Biochemist: The target is a phage gp6-like head-tail connector protein from Clostridium: MDLEQVKKFLRVDFSEDDTYITLLIDVAKEYIVDAVGKYDETSARYKLLLFNIVSTLYENRQYTIDRSNEKVAYTLKSIILQLQL

The starting nanobody, numbered sequentially, is: QVQLQESGGGLVQAGGSLRLSCAASGSSSSFYSMGWYRQAPGKEREFVAAILRSGSTYYADSVKGRFTISRDNAKNTVYLQMNSLKPEDTAVYYCAVLESSYSFRWYWGQGTQVTVSS

Structure prediction before any mutation:
């Protein structure tokens, strides 16, 4: 049920991007599993990590100019390291 | 520092076919996602198709049944087979990849023009 929860987090209330957002959710889960070894659907920290990864990827598509996400990537790496402990 | 080279665009009559290719090179041999987006004049860039490292595929509703995406992981290359082309498919097609080890952003190609005449 991540699609509707993610759409609420992104503040998306239309359906035209549902397939794209589903793709981003699946990509984010693969990233988390690669980085941490698992994705725990019951954990608020894992959901927060998922939501932020998807949001970062989704916002990059919406802008017409190239944007650097280095600060966001650094923040997400810090959360990932904490989860690996 | 991913570099993308698209090829395979061109002019084709409605009902025809084209095959796009995009070769990725640079600092990584692994991509979570490889895919295609398109932008027609005066419109926003829209998602067309993507394929994950796992082989899972995703298609926009407007292209389902007509377009097929595939990837060759050994060559870091993604392909888009476009059949039954319509004038509405006319756009610049951009390759996009998400590298597993770098940043949480898409890397984009320079685009290849696809023009479908009626």
């Amino acid at each position: 049920m991540d699609l509707e929860q993610v759409k609420k987090f992104l503040r998306v209330d239309f359906s035209e991007d549902d397939t794209y957002i589903t793709l981003l959710i699946d990509v984010a889960k693969e990233y988390i599993v690669d980085a941490v070894g698992k994705y725990d659907e019951t954990s608020a920290r894992y959901k927060l990590l998922l939501f932020n990864i998807v949001s970062t990827l989704y916002e990059n598509r919406q802008y017409t100019i190239d944007r650097s996400n280095e600060k966001v990537a650094y923040t997400l790496k810090s959360i990932i390291l904490q989860l690996q402990l | 520092q991913v570099q993308l080279q698209e090829s395979g665009g061109g002019l084709v009559q409605a009902g025809g076919s084209l095959r796009l290719s995009c070769a990725a090179s640079g600092s990584s041999s692994s991509f979570y996602s490889m895919g295609w987006y398109r932008q027609a004049p005066g419109k926003e860039r829209e998602f067309v198709a993507a394929i994950l490292r796992s082989g899972s595929t995703y298609y926009a509703d407007s292209v389902k049944g007509r377009f097929t995406i595939s990837r060759d992981n050994a060559k870091n290359t993604v392909y888009l087979q476009m059949n039954s082309l319509k004038p509405e498919d006319t756009a610049v097609y951009y390759c996009a990849v998400l590298e597993s080890s770098y940043s949480f952003r898409w890397y984009w190609g320079q685009g290849t023009q696809v023009t479908v005449s009626s």

Structural biologist: Every structure and binding effect we discuss is computed rather than measured.

Biochemist: What does p.Ser56Gly + p.Trp106Phe do to the nanobody?

Structural biologist: Predicted binding is unchanged, so the starting design remains the reference. Position 56 in CDR2 has no lasting contact either way. In CDR3, Trp106 only grazes target Tyr20, Leu24 and Leu57, whereas phenylalanine rests against Leu57. The binder's Tyr102 also adds contacts, without apparent benefit.

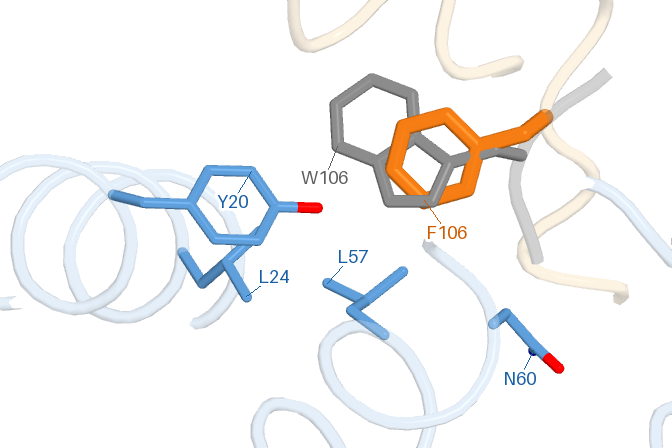
The p.Trp106Phe site is shown with the old side chain gray, the new one orange, and target Tyr20, Leu24, Leu57 and Asn60 blue. In every panel, a dashed line is a polar contact in that particular model; the text goes by what most predictions agree on, which may be fewer bonds.

Biochemist: And p.Leu98His, in CDR3?

Structural biologist: There is no predicted gain or loss. Leucine lies against target Val27 and Leu57, while the more polar histidine keeps only Leu57. The reference stands.

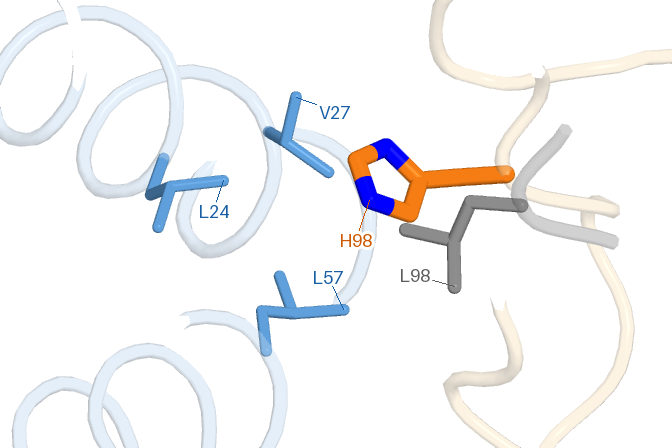
The view shows p.Leu98His with target Leu24, Val27 and Leu57.

Biochemist: How does p.Ser54Asp fare?

Structural biologist: It is predicted to be neutral and is not kept. This CDR2 serine just brushes target Glu30. Aspartate makes no lasting contact, perhaps avoiding the like charge.

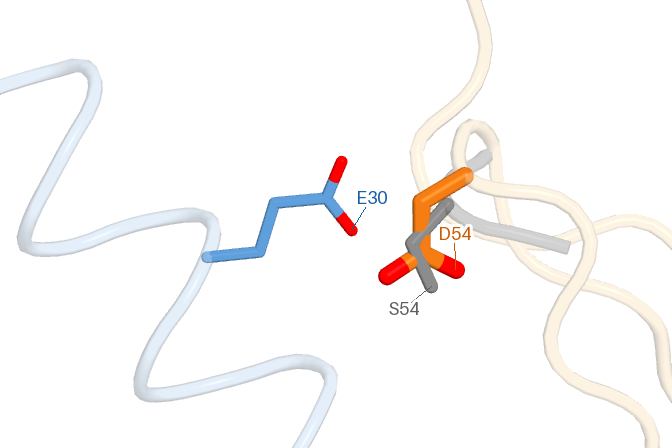
Here p.Ser54Asp appears with target Glu30.

Biochemist: What about p.Arg53Met + p.Leu98Ile?

Structural biologist: The prediction stays level, and the reference holds. Methionine gives up CDR2's salt bridge to target Asp34, and isoleucine keeps target Leu57 but loses Val27. The binder's Trp106 meanwhile engages target Tyr20, Leu57 and Asn60, which may compensate.

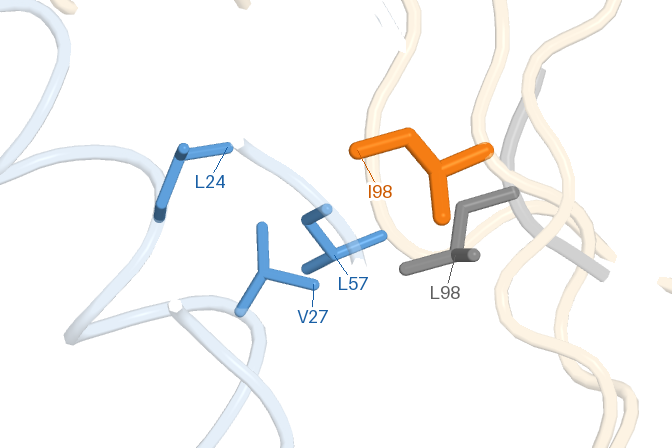
This close-up shows p.Leu98Ile with target Leu24, Val27 and Leu57.

Biochemist: Does p.Tyr32Phe + p.Arg105Leu change anything?

Structural biologist: Predicted binding barely moves, so neither is retained. In CDR1, phenylalanine preserves the ring's packing on target Glu30, Tyr31 and Asp34 but lacks the hydroxyl that bonded to Asp34. In CDR3, arginine's glancing contacts disappear with leucine.

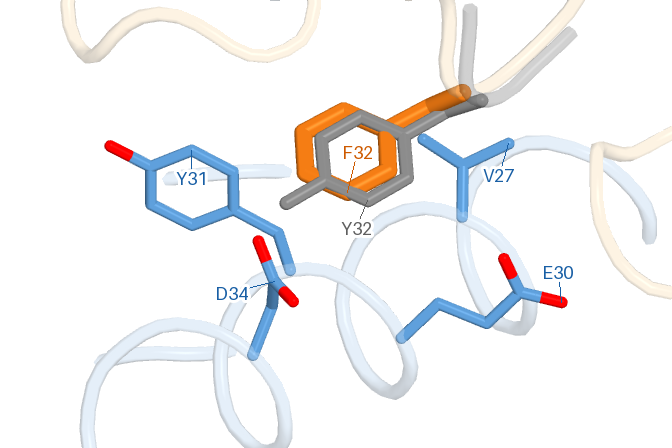
Target Val27, Glu30, Tyr31 and Asp34 accompany p.Tyr32Phe.

Biochemist: What happens with p.Ser103Glu?

Structural biologist: This mutant ties with the reference in the predictions and is set aside. The CDR3 serine has no stable partner. Glutamate reaches target Ala73, but a methyl group offers its charge nothing to pair with.

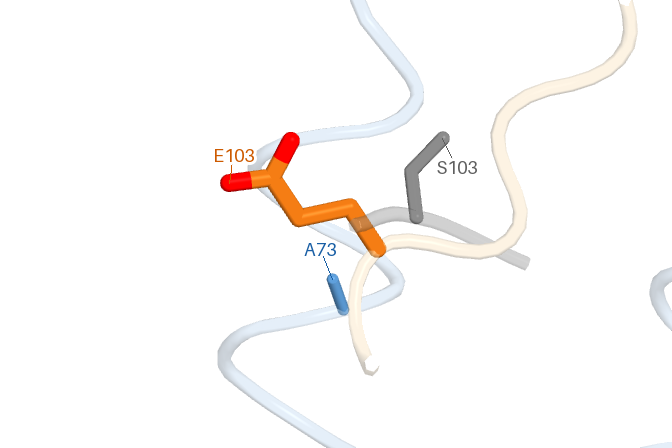
The view shows p.Ser103Glu beside target Ala73.

Biochemist: And p.Leu98Phe + p.Glu99Ala?

Structural biologist: That gives a predicted gain and becomes the reference. Phenylalanine keeps target Val27 and Leu57 and adds Tyr31, plausibly covering this hydrophobic patch more fully. The binder's Tyr102 and Trp106 also settle against target Lys77 and Tyr20, respectively. Position 99 has no steady contact, but removing an acid could help against an acidic surface, so neither mutation gets sole credit.

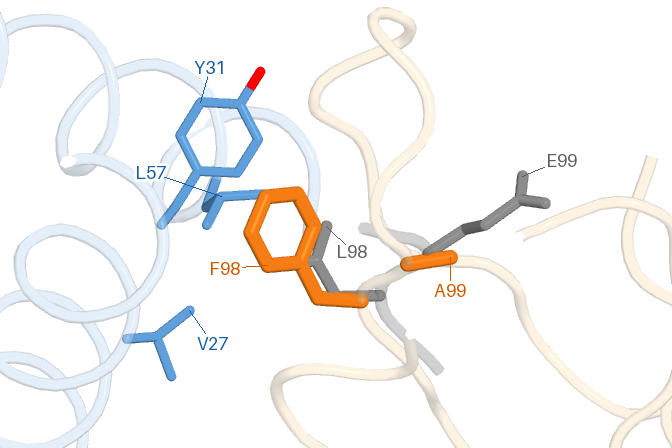
Here p.Leu98Phe + p.Glu99Ala appears with target Val27, Tyr31 and Leu57.

Biochemist: What does p.Ala50Met do in CDR2?

Structural biologist: It leaves predicted binding where it was and is dropped. Both side chains touch target Leu23, but the larger one may crowd its neighbor, since the binder's Leu52 loses that contact. Other packing slips too, while the binder's Ser54 gains a backbone hydrogen bond to target Glu30.

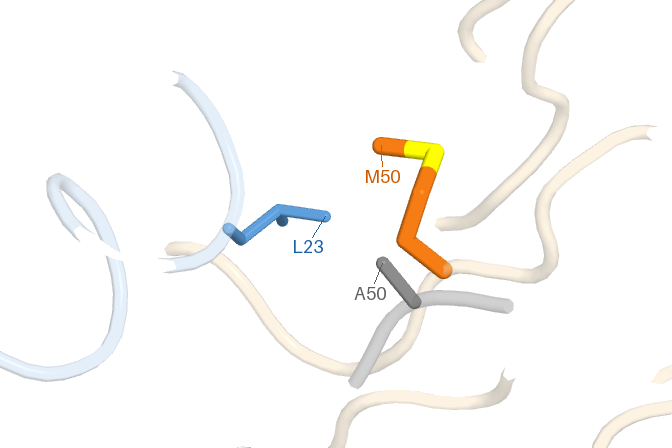
This close-up shows p.Ala50Met with target Leu23.

Biochemist: How about p.Arg53Tyr + p.Tyr102Glu?

Structural biologist: No real change is predicted, and the reference stays. Tyrosine at 53 trades the salt bridge to target Asp34 for a light touch on Glu30. Glutamate at 102 in CDR3 lies against target Lys77, as tyrosine did. Again, the Arg53 salt bridge looks dispensable.

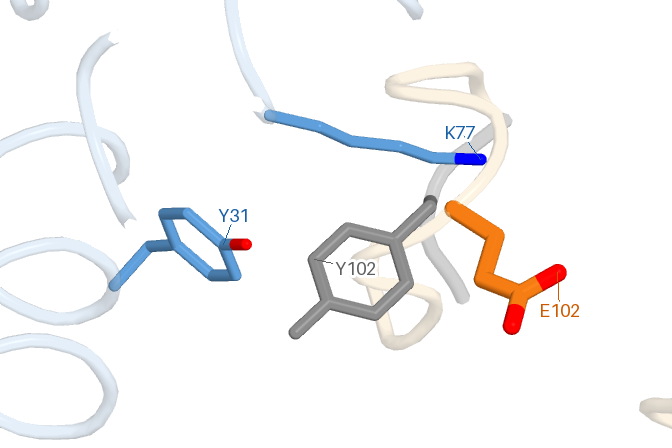
Target Tyr31 and Lys77 accompany p.Tyr102Glu.

Biochemist: What comes of p.Tyr58Gly?

Structural biologist: A large predicted loss, so it is discarded. This CDR2 tyrosine covers target Thr22, Leu23 and Asp26 and hydrogen-bonds to Asp26. Glycine can do none of that, and the nanobody can no longer be placed reliably. The tyrosine looks like an anchor, though glycine might also loosen the backbone.

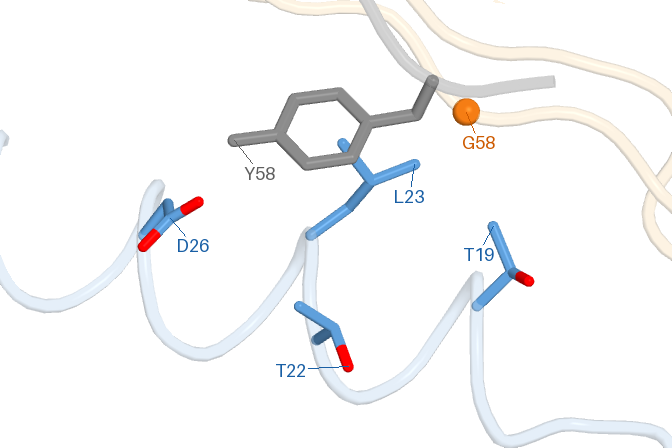
The view shows p.Tyr58Gly with target Thr19, Thr22, Leu23 and Asp26.

Biochemist: And p.Tyr58Leu + p.Arg105Glu?

Structural biologist: The predicted loss is large here too, and the reference holds. With no trustworthy placement, I can only infer that leucine misses tyrosine's flat ring and its bond to target Asp26. Glutamate could also repel target Asp66, which Arg105 grazes.

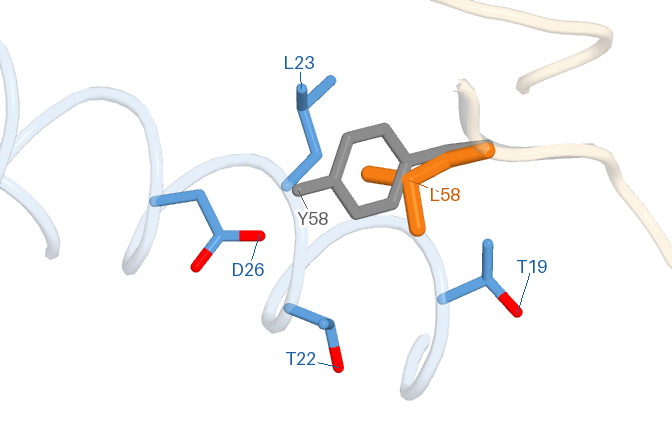
Here p.Tyr58Leu appears with target Thr19, Thr22, Leu23 and Asp26.

Biochemist: What about p.Ser54Thr + p.Arg105Phe?

Structural biologist: They are neutral in the predictions and not kept. Threonine loses the hydrogen bond that Ser54 makes to target Glu30 in this reference, but the binder's Arg53 pairs with Glu30 instead. Phenylalanine replaces arginine's faint contacts with packing on target Ile65.

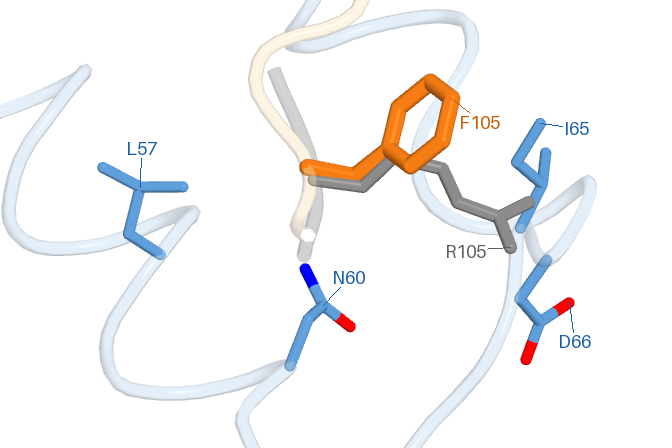
This close-up shows p.Arg105Phe with target Leu57, Asn60, Ile65 and Asp66.

Biochemist: How does p.Leu52Asn + p.Arg105Tyr compare?

Structural biologist: Predicted binding holds steady, as does the reference. In CDR2, Leu52 spans target Leu23, Asp26, Val27 and Glu30. Asparagine keeps Val27 and hydrogen-bonds to Glu30, exchanging packing for a polar contact. Tyrosine at 105 leans on target Asn60 and Ile65.

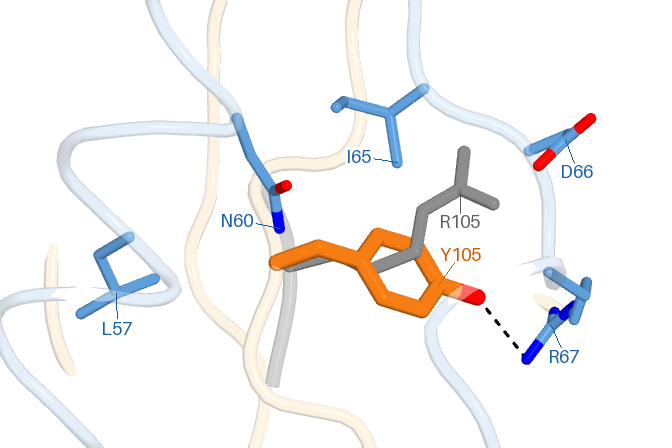
Target Leu57, Asn60, Ile65, Asp66 and Arg67 accompany p.Arg105Tyr.

Biochemist: And p.Tyr58Leu + p.Trp106Phe?

Structural biologist: This mutant suffers a large predicted loss and is dropped. Its position on the target is uncertain, as with every Tyr58 replacement so far. Still, the second mutation may contribute: in this reference, Trp106 packs on target Tyr20, Leu24 and Leu57 and makes hydrogen bonds that phenylalanine's ring cannot.

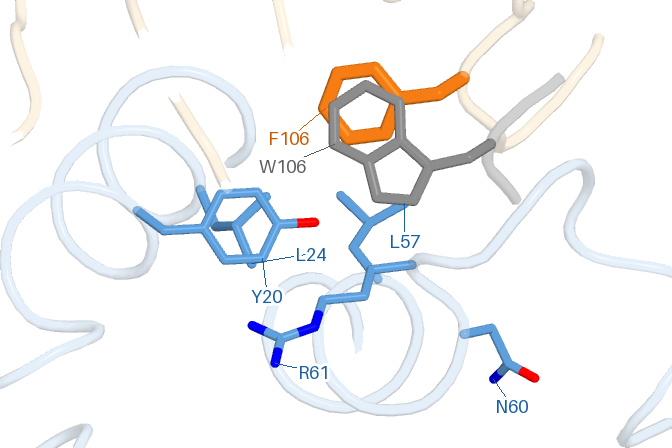
The view shows p.Trp106Phe with target Tyr20, Leu24, Leu57, Asn60 and Arg61.

Biochemist: What does p.Ala50Leu + p.Tyr102Asp give?

Structural biologist: A large loss is predicted, so the reference stays. Leucine still touches target Leu23, and aspartate even adds a salt bridge to target Lys77. However, the binder's Leu52 loses target Leu23, and its Trp106 loses the hydrogen bond to target Tyr20. Methionine at 50 caused similar shifts harmlessly, so the contacts don't explain a drop this large.

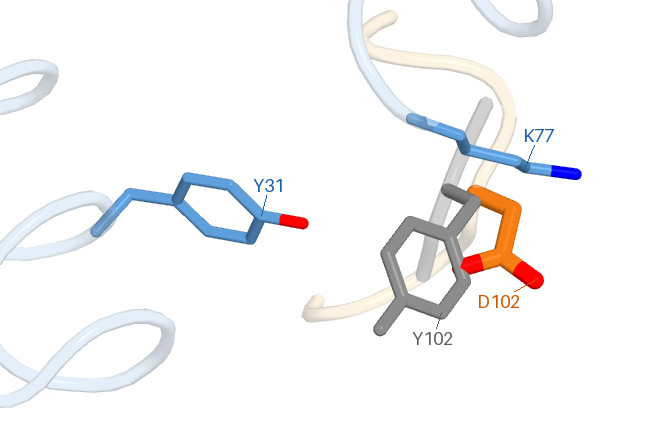
Here p.Tyr102Asp appears with target Tyr31 and Lys77.

Biochemist: What about p.Tyr32Phe + p.Ala50Asn?

Structural biologist: The pair brings a predicted gain and is the new reference. Phenylalanine again keeps its packing without the bond to target Asp34, and asparagine touches target Leu23 as alanine did. The binder's Ser33 and Tyr37 pick up target Val27 and Arg61, respectively, while some other packing fades. The nanobody may sit better, but neither mutation is tested alone.

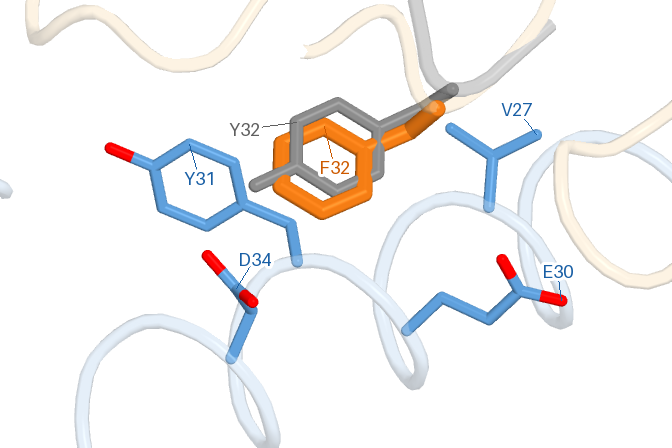
This close-up shows p.Tyr32Phe with target Val27, Glu30, Tyr31 and Asp34.

Biochemist: And p.Ser100Arg?

Structural biologist: It earns a predicted gain and takes over as the reference. This CDR3 serine only skims target Tyr31, whereas arginine forms a salt bridge with target Asp34. Its length and positive charge probably suit that acidic part of the helix.

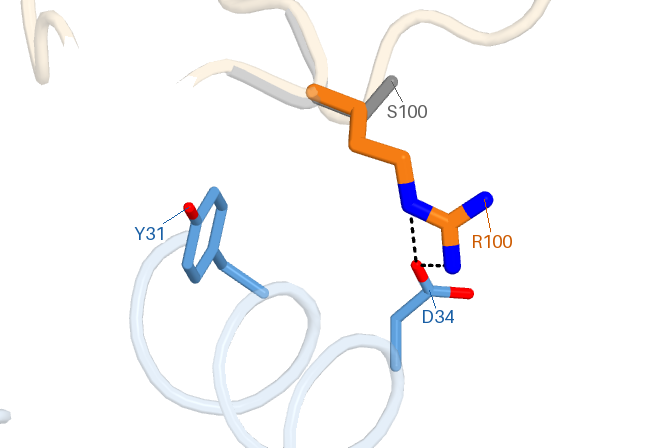
Target Tyr31 and Asp34 accompany p.Ser100Arg.

Biochemist: Which design is best overall?

Structural biologist: That one, with a confidently modelled interface and a large predicted gain over the start. It carries p.Tyr32Phe + p.Ala50Asn + p.Leu98Phe + p.Glu99Ala + p.Ser100Arg: QVQLQESGGGLVQAGGSLRLSCAASGSSSSFFSMGWYRQAPGKEREFVANILRSGSTYYADSVKGRFTISRDNAKNTVYLQMNSLKPEDTAVYYCAVFARSYSFRWYWGQGTQVTVSS

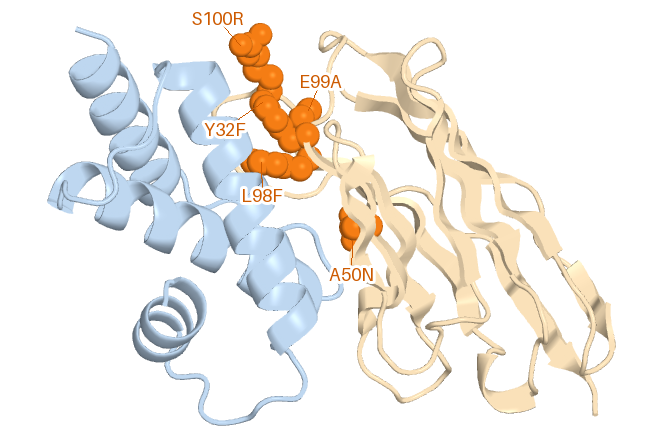
The whole final complex shows the target pale blue, the binder pale orange, and side chains that differ from the start as orange spheres.

Biochemist: So what does this target want from a binder?

Structural biologist: The predictions favor aromatic side chains on its helices, with positive charge beside its acids. Keep the binder's Tyr58 against target Leu23 and Asp26. The best design puts Phe98 on target Val27, Tyr31 and Leu57, Phe32 on Glu30, Tyr31 and Asp34, and Arg100 against Asp34. Its Trp106 packs and hydrogen-bonds around target Tyr20 and Leu57. The binder's framework Tyr37 and Phe47 cover target Tyr20, and its Phe104 meets target Ile53 and Leu76, though these positions are never varied.

Binder positions 53, 54, 103 and 105 appear more forgiving, and Asn50 is favored together with Phe32. Avoid glycine or leucine at 58, and Leu50 combined with Asp102. An added contact, even a salt bridge, does not guarantee a predicted gain.